Nanobody substitutions against a bacterial DUF2249 domain-containing protein

The target is a DUF2249 domain-containing protein from Bacteria, and the binder is a nanobody; each is numbered sequentially along the chain shown.

Target sequence: MSDTEQVLDVRNEPPFRRHELIFRTYQALQPGEGFLLVNDHDPKPLYYQFSAEHAGEFTWDYVETGPDVWRVRIGRTAP

Starting nanobody: QVQLQESGGGLVQAGGSLRLSCAASGHTSYILLIGWFRQAPGKEREFVGAIYWYVDDTSYADSVKDRFTISRDNAKNTVYLEMNNLKPEDTAVYYCAASTNIGDPGPDESFYDYWGQGTQVTVSS

Co-folded model of the target and the binder:
Amino acid sequence: MSDTEQVLDVRNEPPFRRHELIFRTYQALQPGEGFLLVNDHDPKPLYYQFSAEHAGEFTWDYVETGPDVWRVRIGRTAP
Amino acid sequence: QVQLQESGGGLVQAGGSLRLSCAASGHTSYILLIGWFRQAPGKEREFVGAIYWYVDDTSYADSVKDRFTISRDNAKNTVYLEMNNLKPEDTAVYYCAASTNIGDPGPDESFYDYWGQGTQVTVSS
């Protein structure tokens, strides 16, 4: 069976590269696809940017909420 | 990549008000938060407050809560610090700083990547 969920773990990336990698990954998604973001802090600032720029076009589901590891499933809505 | 310029500092009497501005230029699409910090003579730099770049959600240090207000003007890429009921202990160099970090830094200044040069606020008794 398909186990194609992409995991993007940015904890070892410099802060500047984290933003770029996430948006590049998001922009490559087809409708209905997503990825699991792994970060060392709550990515709430990023959620606010998605809400401002991609309202109604993305999904955001917290899978793990810290304190040391934050996992968020980020997706593109299906048509 | 991001440049920040503070303005609006000066001398004010105790009980008075000032509004500081923080104008951002360059790659401003990468900014996720703006924080205000201050450093009094002989003291370590301390957190004053912050605002998210994309939403009007703010946080403040306890020492300035209810006296200071942070706001933003998206059209001008500018964040403001309105300081009311100023006290001599508010005397400091005030810095704005930008975070491009996707994680929520809270008051942790090490998460802020870009810093302005600072503007002096002096509150006379």

Nobody has made or tested any of these binders; the structures and the binding effects alike are computed predictions.

The first mutant carries I102L, D104N and F111L, all in CDR3. In the starting design, Ile102 sits against target Arg18, His19, Ile22, Asn39 and Leu46. Asp104 forms a salt bridge with target Lys44, shares a backbone hydrogen bond with Asp42 and touches Pro45, while Phe111 covers His41. Predicted binding is much weaker, and the model finds no dependable pose from which to read new contacts. One likely factor is that asparagine, being neutral, cannot keep the salt bridge to Lys44. The starting design remains the best design so far.

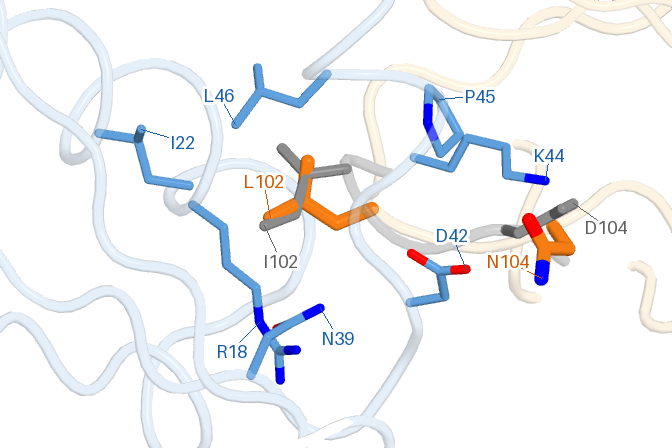
Close-up of I102L and D104N, with the old side chains gray, the new ones orange and target residues including Ile22, Asp42, Lys44 and Leu46 blue. Dashes in these pictures mark polar contacts in a single prediction; a bond that most other predictions lack is treated as absent in the text.

The second mutant combines L32P in CDR1 with I102M and D104E in CDR3. Leu32 lies on target Pro45 and Gln49; Ile102 and Asp104 have the contacts just described. Predicted binding is again much weaker than for the best design so far, which stays in place, and the binder's placement is unreliable. Glutamate keeps the negative charge, so charge alone doesn't account for the result. Proline may restrict the CDR1 backbone, but the three effects can't be separated.

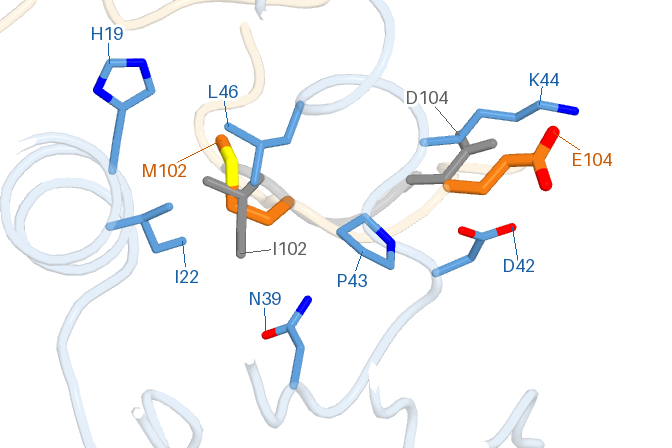
Close-up of I102M and D104E, with target residues including His19, Ile22, Asp42 and Lys44.

Next come L32E, Y52S and N101A. Leu32 touches target Pro45 and Gln49. Tyr52, in CDR2, hydrogen-bonds to Lys44 and lies against Lys44, Pro45 and Tyr48, and Asn101 rests on Pro15. This mutant is also predicted to bind much more weakly, with no trustworthy pose, and is not carried forward. Serine is far smaller than tyrosine and has no aromatic ring, so it probably cannot cover the same patch.

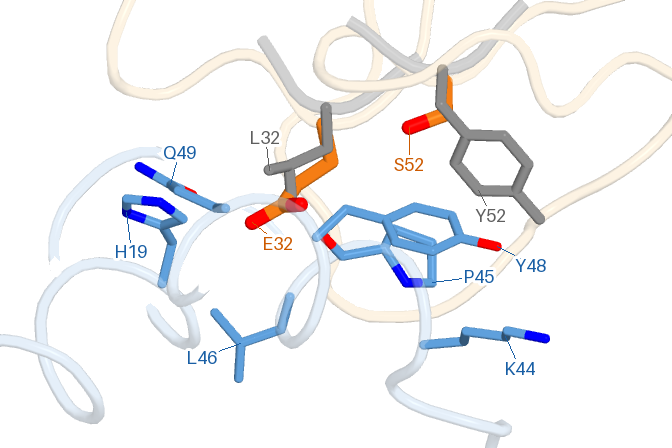
Close-up of L32E and Y52S, with target residues including Lys44, Pro45, Tyr48 and Gln49.

The fourth mutant has Y52V, V55A and G103S. Tyr52 makes the contacts given above, Val55 touches target Tyr48, and Gly103 only grazes the stretch from Asn39 to Pro45. Predicted binding is much weaker, so the best design so far is unchanged. Here the pose can be read: Val52 keeps only Tyr48, Ala55 still meets Tyr48, and Ser103 gains a hydrogen bond to Asn39 and contact with His41. The salt bridge from binder Asp104 to Lys44 disappears. Valine's smaller, nonpolar side chain probably explains the shrunken contact at position 52, and the gains at Ser103 don't make up for the losses.

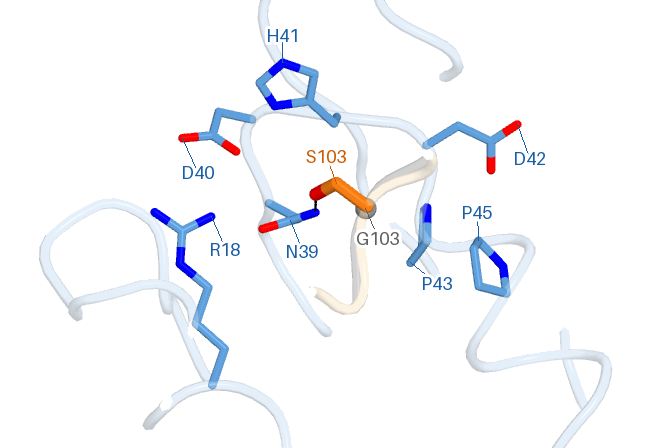
Close-up of G103S, with target residues including Asn39, His41, Asp42 and Pro43.

The fifth mutant brings together D57V, I102Y and D104K. Asp57 hydrogen-bonds to target Tyr48, Ile102 fills the patch between Arg18 and Leu46, and Asp104 pairs with Lys44. Predicted binding is much weaker, the pose is undependable, and the substitutions are dropped. Lysine at 104 reverses the charge facing target Lys44, so repulsion probably replaces attraction there.

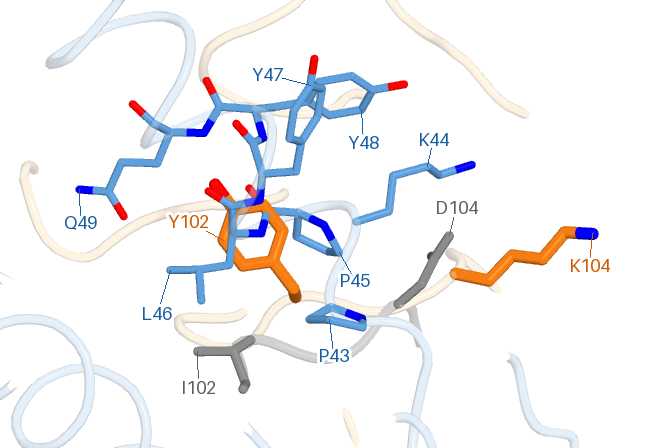
Close-up of I102Y and D104K, the variant laid onto the earlier design's pose, with target residues including Lys44, Pro45, Leu46 and Tyr48.

L32F, N101S and G103H make up the sixth mutant. Leu32 touches target Pro45 and Gln49, Asn101 touches Pro15, and Gly103 passes close to several residues between Asn39 and Pro45 without firm contact. The outcome is much weaker predicted binding and no reliable pose, leaving the best design so far as it was. Histidine is much bulkier than glycine, so crowding at position 103 is a plausible cause, though not an isolated one.

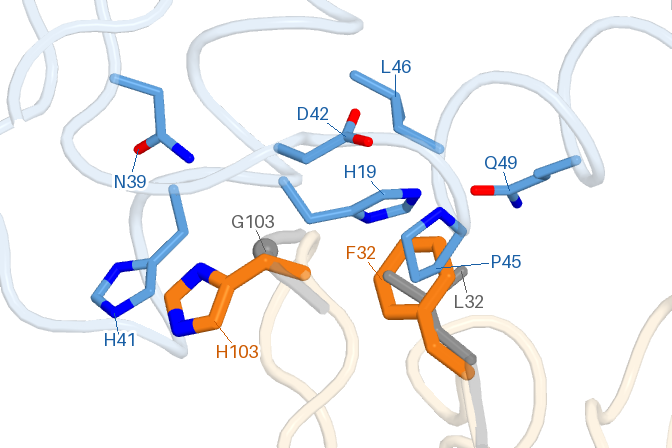
Close-up of L32F and G103H, with target residues including Asn39, His41, Pro45 and Gln49.

The seventh mutant holds V55A, T58A and N101L. Val55 touches target Tyr48, Thr58 has no steady contact with the target, and Asn101 rests on Pro15. Predicted binding is stronger, and all three substitutions are carried forward. Ala55 and Leu101 keep their predecessors' partners, and position 58 stays out of contact. Nearby, Ile102 gains a backbone hydrogen bond to target Asn39 and contact with Pro43. On the debit side, Tyr54 loses a hydrogen bond to Glu53, and binder Asp104 now lies near the like-charged Asp42. Leucine suits a proline surface better than asparagine does, which may help, but no single substitution can claim the gain.

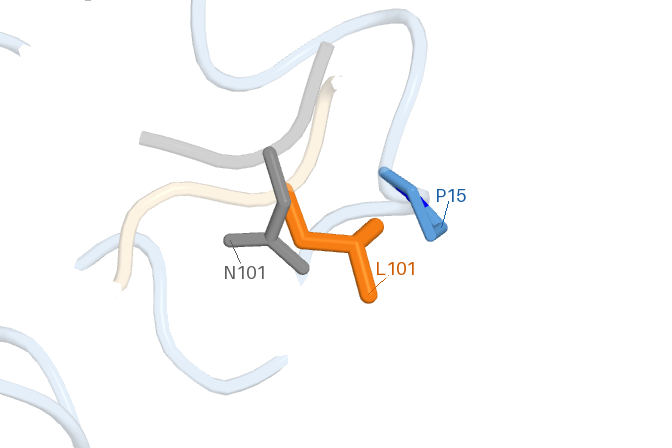
Close-up of N101L, with target residue Pro15.

Y52G, Y54L and F111Y follow, built on that new best. Tyr52 still engages target Lys44, Pro45 and Tyr48; Tyr54 covers Tyr48, Gln49 and Ala52 and hydrogen-bonds to Gln49; Phe111 lies on His41. Predicted binding is much weaker, with no dependable pose, and the best design so far stands. Glycine has no side chain to replace Tyr52's broad contact, a likely contributor.

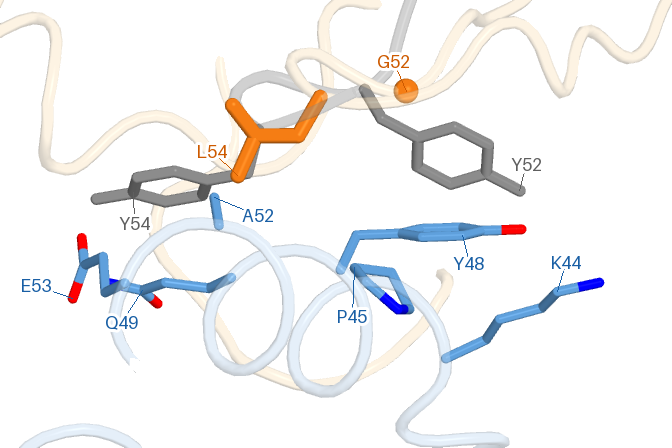
Close-up of Y54L and Y52G, with target residues including Lys44, Tyr48, Gln49 and Ala52.

The ninth mutant carries Y54F, A55V and L101S. Tyr54 has the contacts just named, Ala55 touches target Tyr48, and Leu101 touches Pro15. Predicted binding is much weaker, and nothing is kept. Phe54 still covers Tyr48, Gln49 and Ala52 and adds Glu53, and Val55 keeps Tyr48, but Ser101 has only a faint hold near Pro15 and Pro45. Hydrogen bonds from Tyr52 to Lys44, Asp57 to Tyr48 and the Ile102 backbone to Asn39 are also lost. Phenylalanine lacks the hydroxyl of tyrosine, which probably explains the missing hydrogen bond to Gln49.

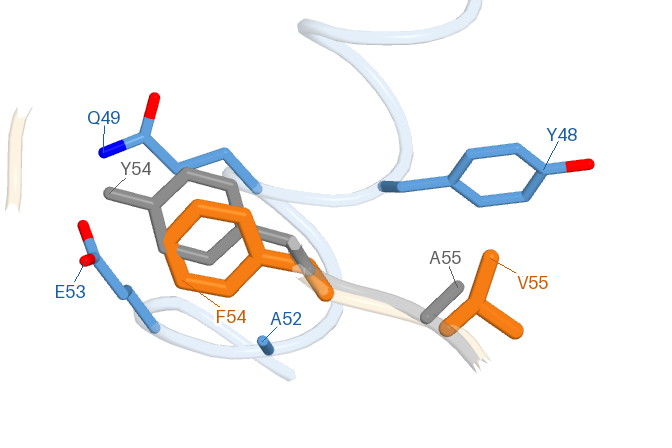
Close-up of Y54F and A55V, with target residues Tyr48, Gln49, Ala52 and Glu53.

In the tenth mutant the substitutions are D57I, T100L and F111K. Asp57 hydrogen-bonds to target Tyr48, Thr100 has no steady partner, and Phe111 lies on His41. Predicted binding is much stronger, and this becomes the best design so far. Ile57 now packs against Tyr48, Leu100 reaches Phe16, and Lys111 makes no steady contact. Elsewhere, Tyr30 also meets Phe16, Leu101 moves from Pro15 to His41, and Tyr52 lets go of Lys44. The new nonpolar contact between Leu100 and Phe16 is a reasonable partial explanation, though the three substitutions arrive together.

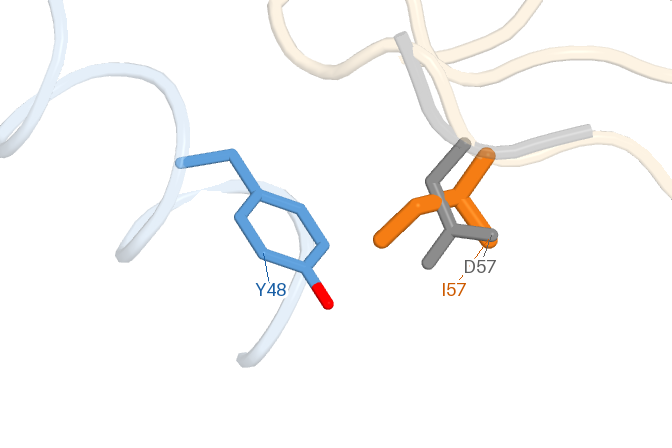
Close-up of D57I, with target residue Tyr48.

Y52E, Y54W and D113M come next. Tyr52 now touches target Pro45 and Tyr48, Tyr54 covers Tyr48 and Gln49 with a hydrogen bond to Gln49, and Asp113 is only loosely near Pro15. Predicted binding is much weaker, so the substitutions are set aside. Glu52 keeps Tyr48 but not Pro45, Trp54 spreads over Tyr48, Gln49, Ala52 and Glu53, and Met113 gains firm contact with Pro15. Wider contact evidently isn't enough; a charged glutamate is probably a poor substitute for an aromatic ring beside Pro45.

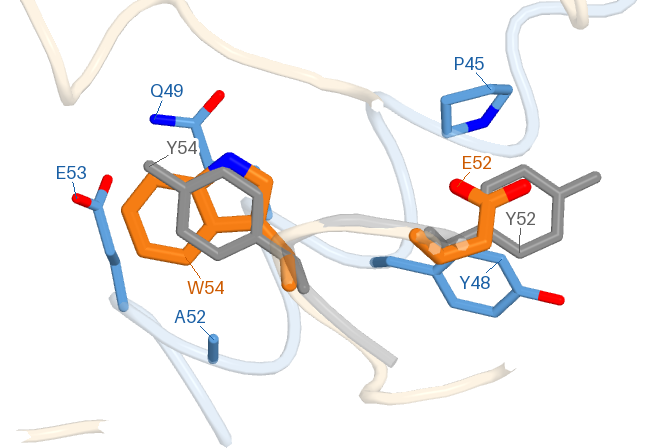
Close-up of Y54W and Y52E, with target residues including Pro45, Tyr48, Gln49 and Glu53.

The twelfth mutant has A55V, I57D and L101N, which restore the starting residues at all three positions. Ala55 and Ile57 both touch target Tyr48, and Leu101 touches His41. Predicted binding is much weaker, and the best design so far holds. Val55 keeps Tyr48, Asp57 hardly reaches it, and Asn101 returns to Pro15. Backbone hydrogen bonds from Ser29 to His19 and from Ile102 to Asn39 vanish, although Leu32 gains Gln49 and Ile102 gains Ile22. Aspartate's charge probably suits the face of Tyr48 less well than isoleucine does.

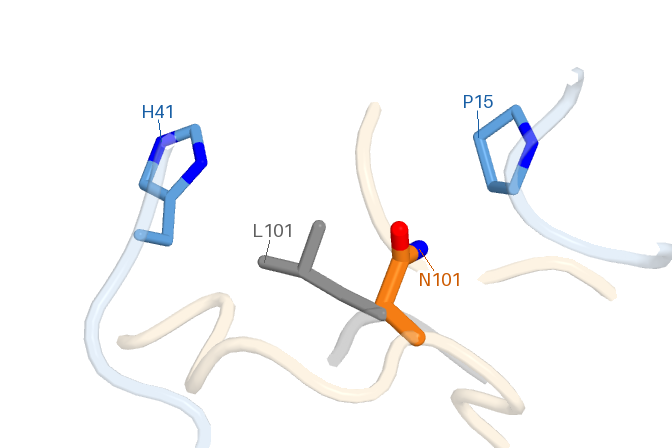
Close-up of L101N, with target residues Pro15 and His41.

Y52R, L100T and G103A form the thirteenth mutant. Tyr52 touches target Pro45 and Tyr48, Leu100 touches Phe16, and Gly103 skims His41, Asp42 and Pro45. Predicted binding is much weaker and the pose is unreliable, so none of the three is retained. Threonine is smaller and more polar than leucine, and probably a weaker partner for Phe16.

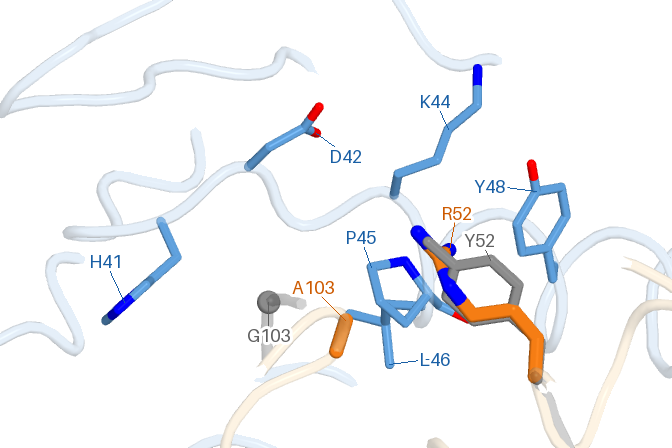
Close-up of Y52R and G103A, the variant laid onto the earlier design's pose, with target residues including His41, Asp42, Pro45 and Tyr48.

The fourteenth mutant combines Y30H, D104R and D113A. Tyr30 covers target Phe16, His19 and Glu20 and hydrogen-bonds to Glu20, while Asp104 is loosely near Asp42 and Pro45 and Asp113 loosely near Pro15. Again predicted binding is much weaker, without a dependable pose, and the best design so far is unchanged. Arginine's charge is opposite to that of Asp42, so simple charge matching doesn't explain the result.

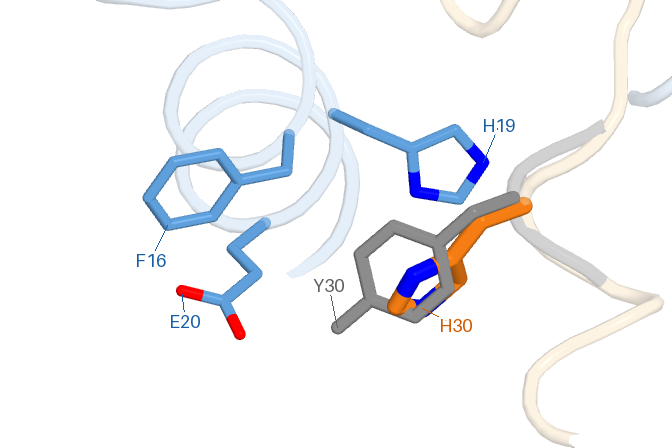
Close-up of Y30H, the variant laid onto the earlier design's pose, with target residues Phe16, His19 and Glu20.

Y30R, Y54L and D113S are the next set. Tyr30 and Asp113 are as just described, and Tyr54 covers target Tyr48 and Gln49, with a hydrogen bond to Gln49. Predicted binding is much weaker, the pose can't be trusted, and the substitutions go no further. Leucine's side chain cannot hydrogen-bond, so the link from position 54 to Gln49 is probably lost.

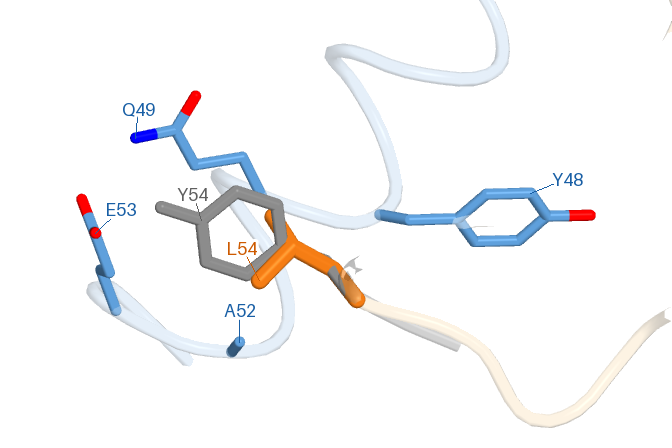
Close-up of Y54L, the variant laid onto the earlier design's pose, with target residues Tyr48, Gln49, Ala52 and Glu53.

The sixteenth mutant carries L32M, L33V and E109S. Leu32 touches target Pro45, while Leu33 and Glu109 have no steady contact. Predicted binding is stronger, and the trio joins the best design so far. Met32 keeps Pro45 and adds Leu46, Val33 comes loosely near Pro45, and Ser109 remains out of contact. Binder His27 also gains Phe16. Methionine's long, nonpolar side chain probably helps it reach both Pro45 and Leu46, but the individual contributions remain unknown.

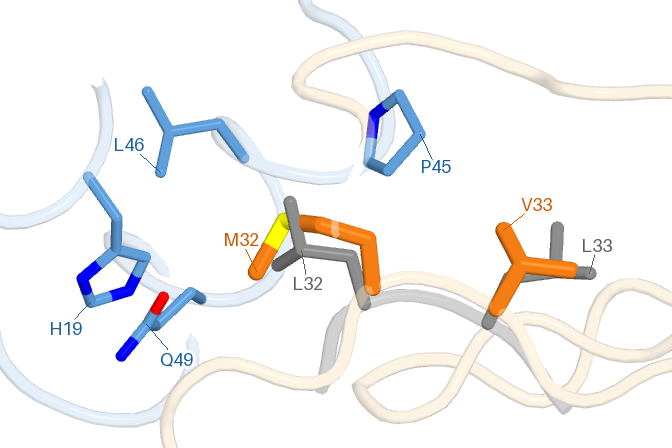
Close-up of L32M and L33V, with target residues including His19, Pro45, Leu46 and Gln49.

The last mutant has Y52F, Y54L and L100R. Tyr52 touches target Lys44, Pro45 and Tyr48, Tyr54 covers Tyr48 and Gln49 with its hydrogen bond to Gln49, and Leu100 touches Phe16. Predicted binding is much weaker, so these substitutions are discarded. Phe52 loses Lys44, Leu54 gains Ala52 but loses the hydrogen bond, and Arg100 stays on Phe16. His27 and Tyr30 both come away from Phe16, and Tyr30 loses its hydrogen bond to Glu20. A charged arginine in this nonpolar cluster may disturb its neighbors.

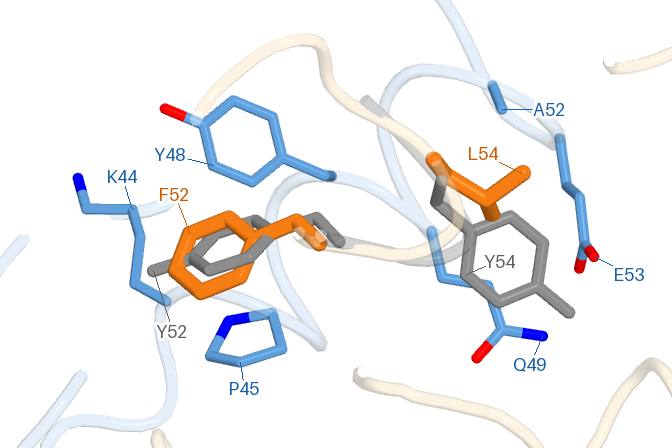
Close-up of Y54L and Y52F, with target residues including Lys44, Pro45, Tyr48 and Gln49.

The overall best is therefore the sixteenth mutant, with predicted binding much stronger than the starting design's. It differs from the start by L32M, L33V, V55A, D57I, T58A, T100L, N101L, E109S and F111K.

Final nanobody: QVQLQESGGGLVQAGGSLRLSCAASGHTSYIMVIGWFRQAPGKEREFVGAIYWYADIASYADSVKDRFTISRDNAKNTVYLEMNNLKPEDTAVYYCAASLLIGDPGPDSSKYDYWGQGTQVTVSS

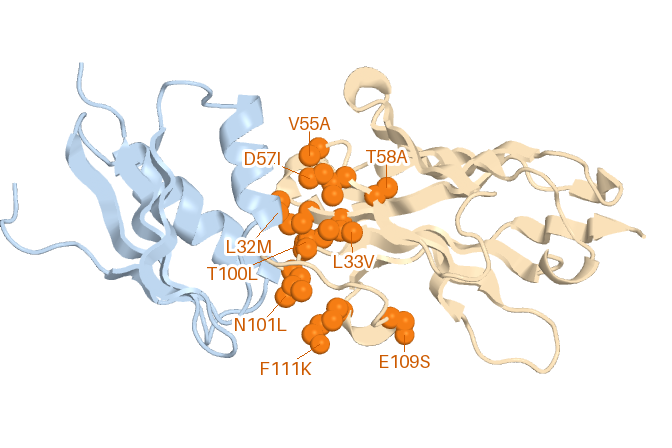
The whole final complex, with the target pale blue, the binder pale orange and the side chains that differ from the start shown as orange spheres.

Overall, the predictions favor a binder that lays nonpolar and aromatic side chains over target Phe16, Pro45, Leu46 and Tyr48, with a few hydrogen bonds around them. At the Phe16 end, they favor Tyr30, which also bonds to Glu20, and leucine at 100; threonine and arginine at 100 both appear only in weaker mutants. Around Pro45 and Tyr48, they favor methionine at 32, tyrosine at 52, and small or nonpolar residues at 55 and 57. Tyrosine at 54 adds a hydrogen bond to Gln49, and every mutant with leucine, phenylalanine or tryptophan there is predicted to be much weaker. In CDR3, Leu101 meets His41, and Ile102 fills the patch from Arg18 to Leu46 while its backbone bonds to Asn39.

The predictions advise against shrinking or charging position 52, placing serine or asparagine at 101 once leucine is there, and replacing Gly103. Asp104 also looks best left alone, although its contacts in the later designs are too slight to say why. These cautions are provisional, because every mutant changes three residues at once and no position is tested by itself. Contact with the target isn't the whole story either: lysine at 111 gives up Phe111's hold on His41, yet it belongs to the mutant with the largest predicted gain.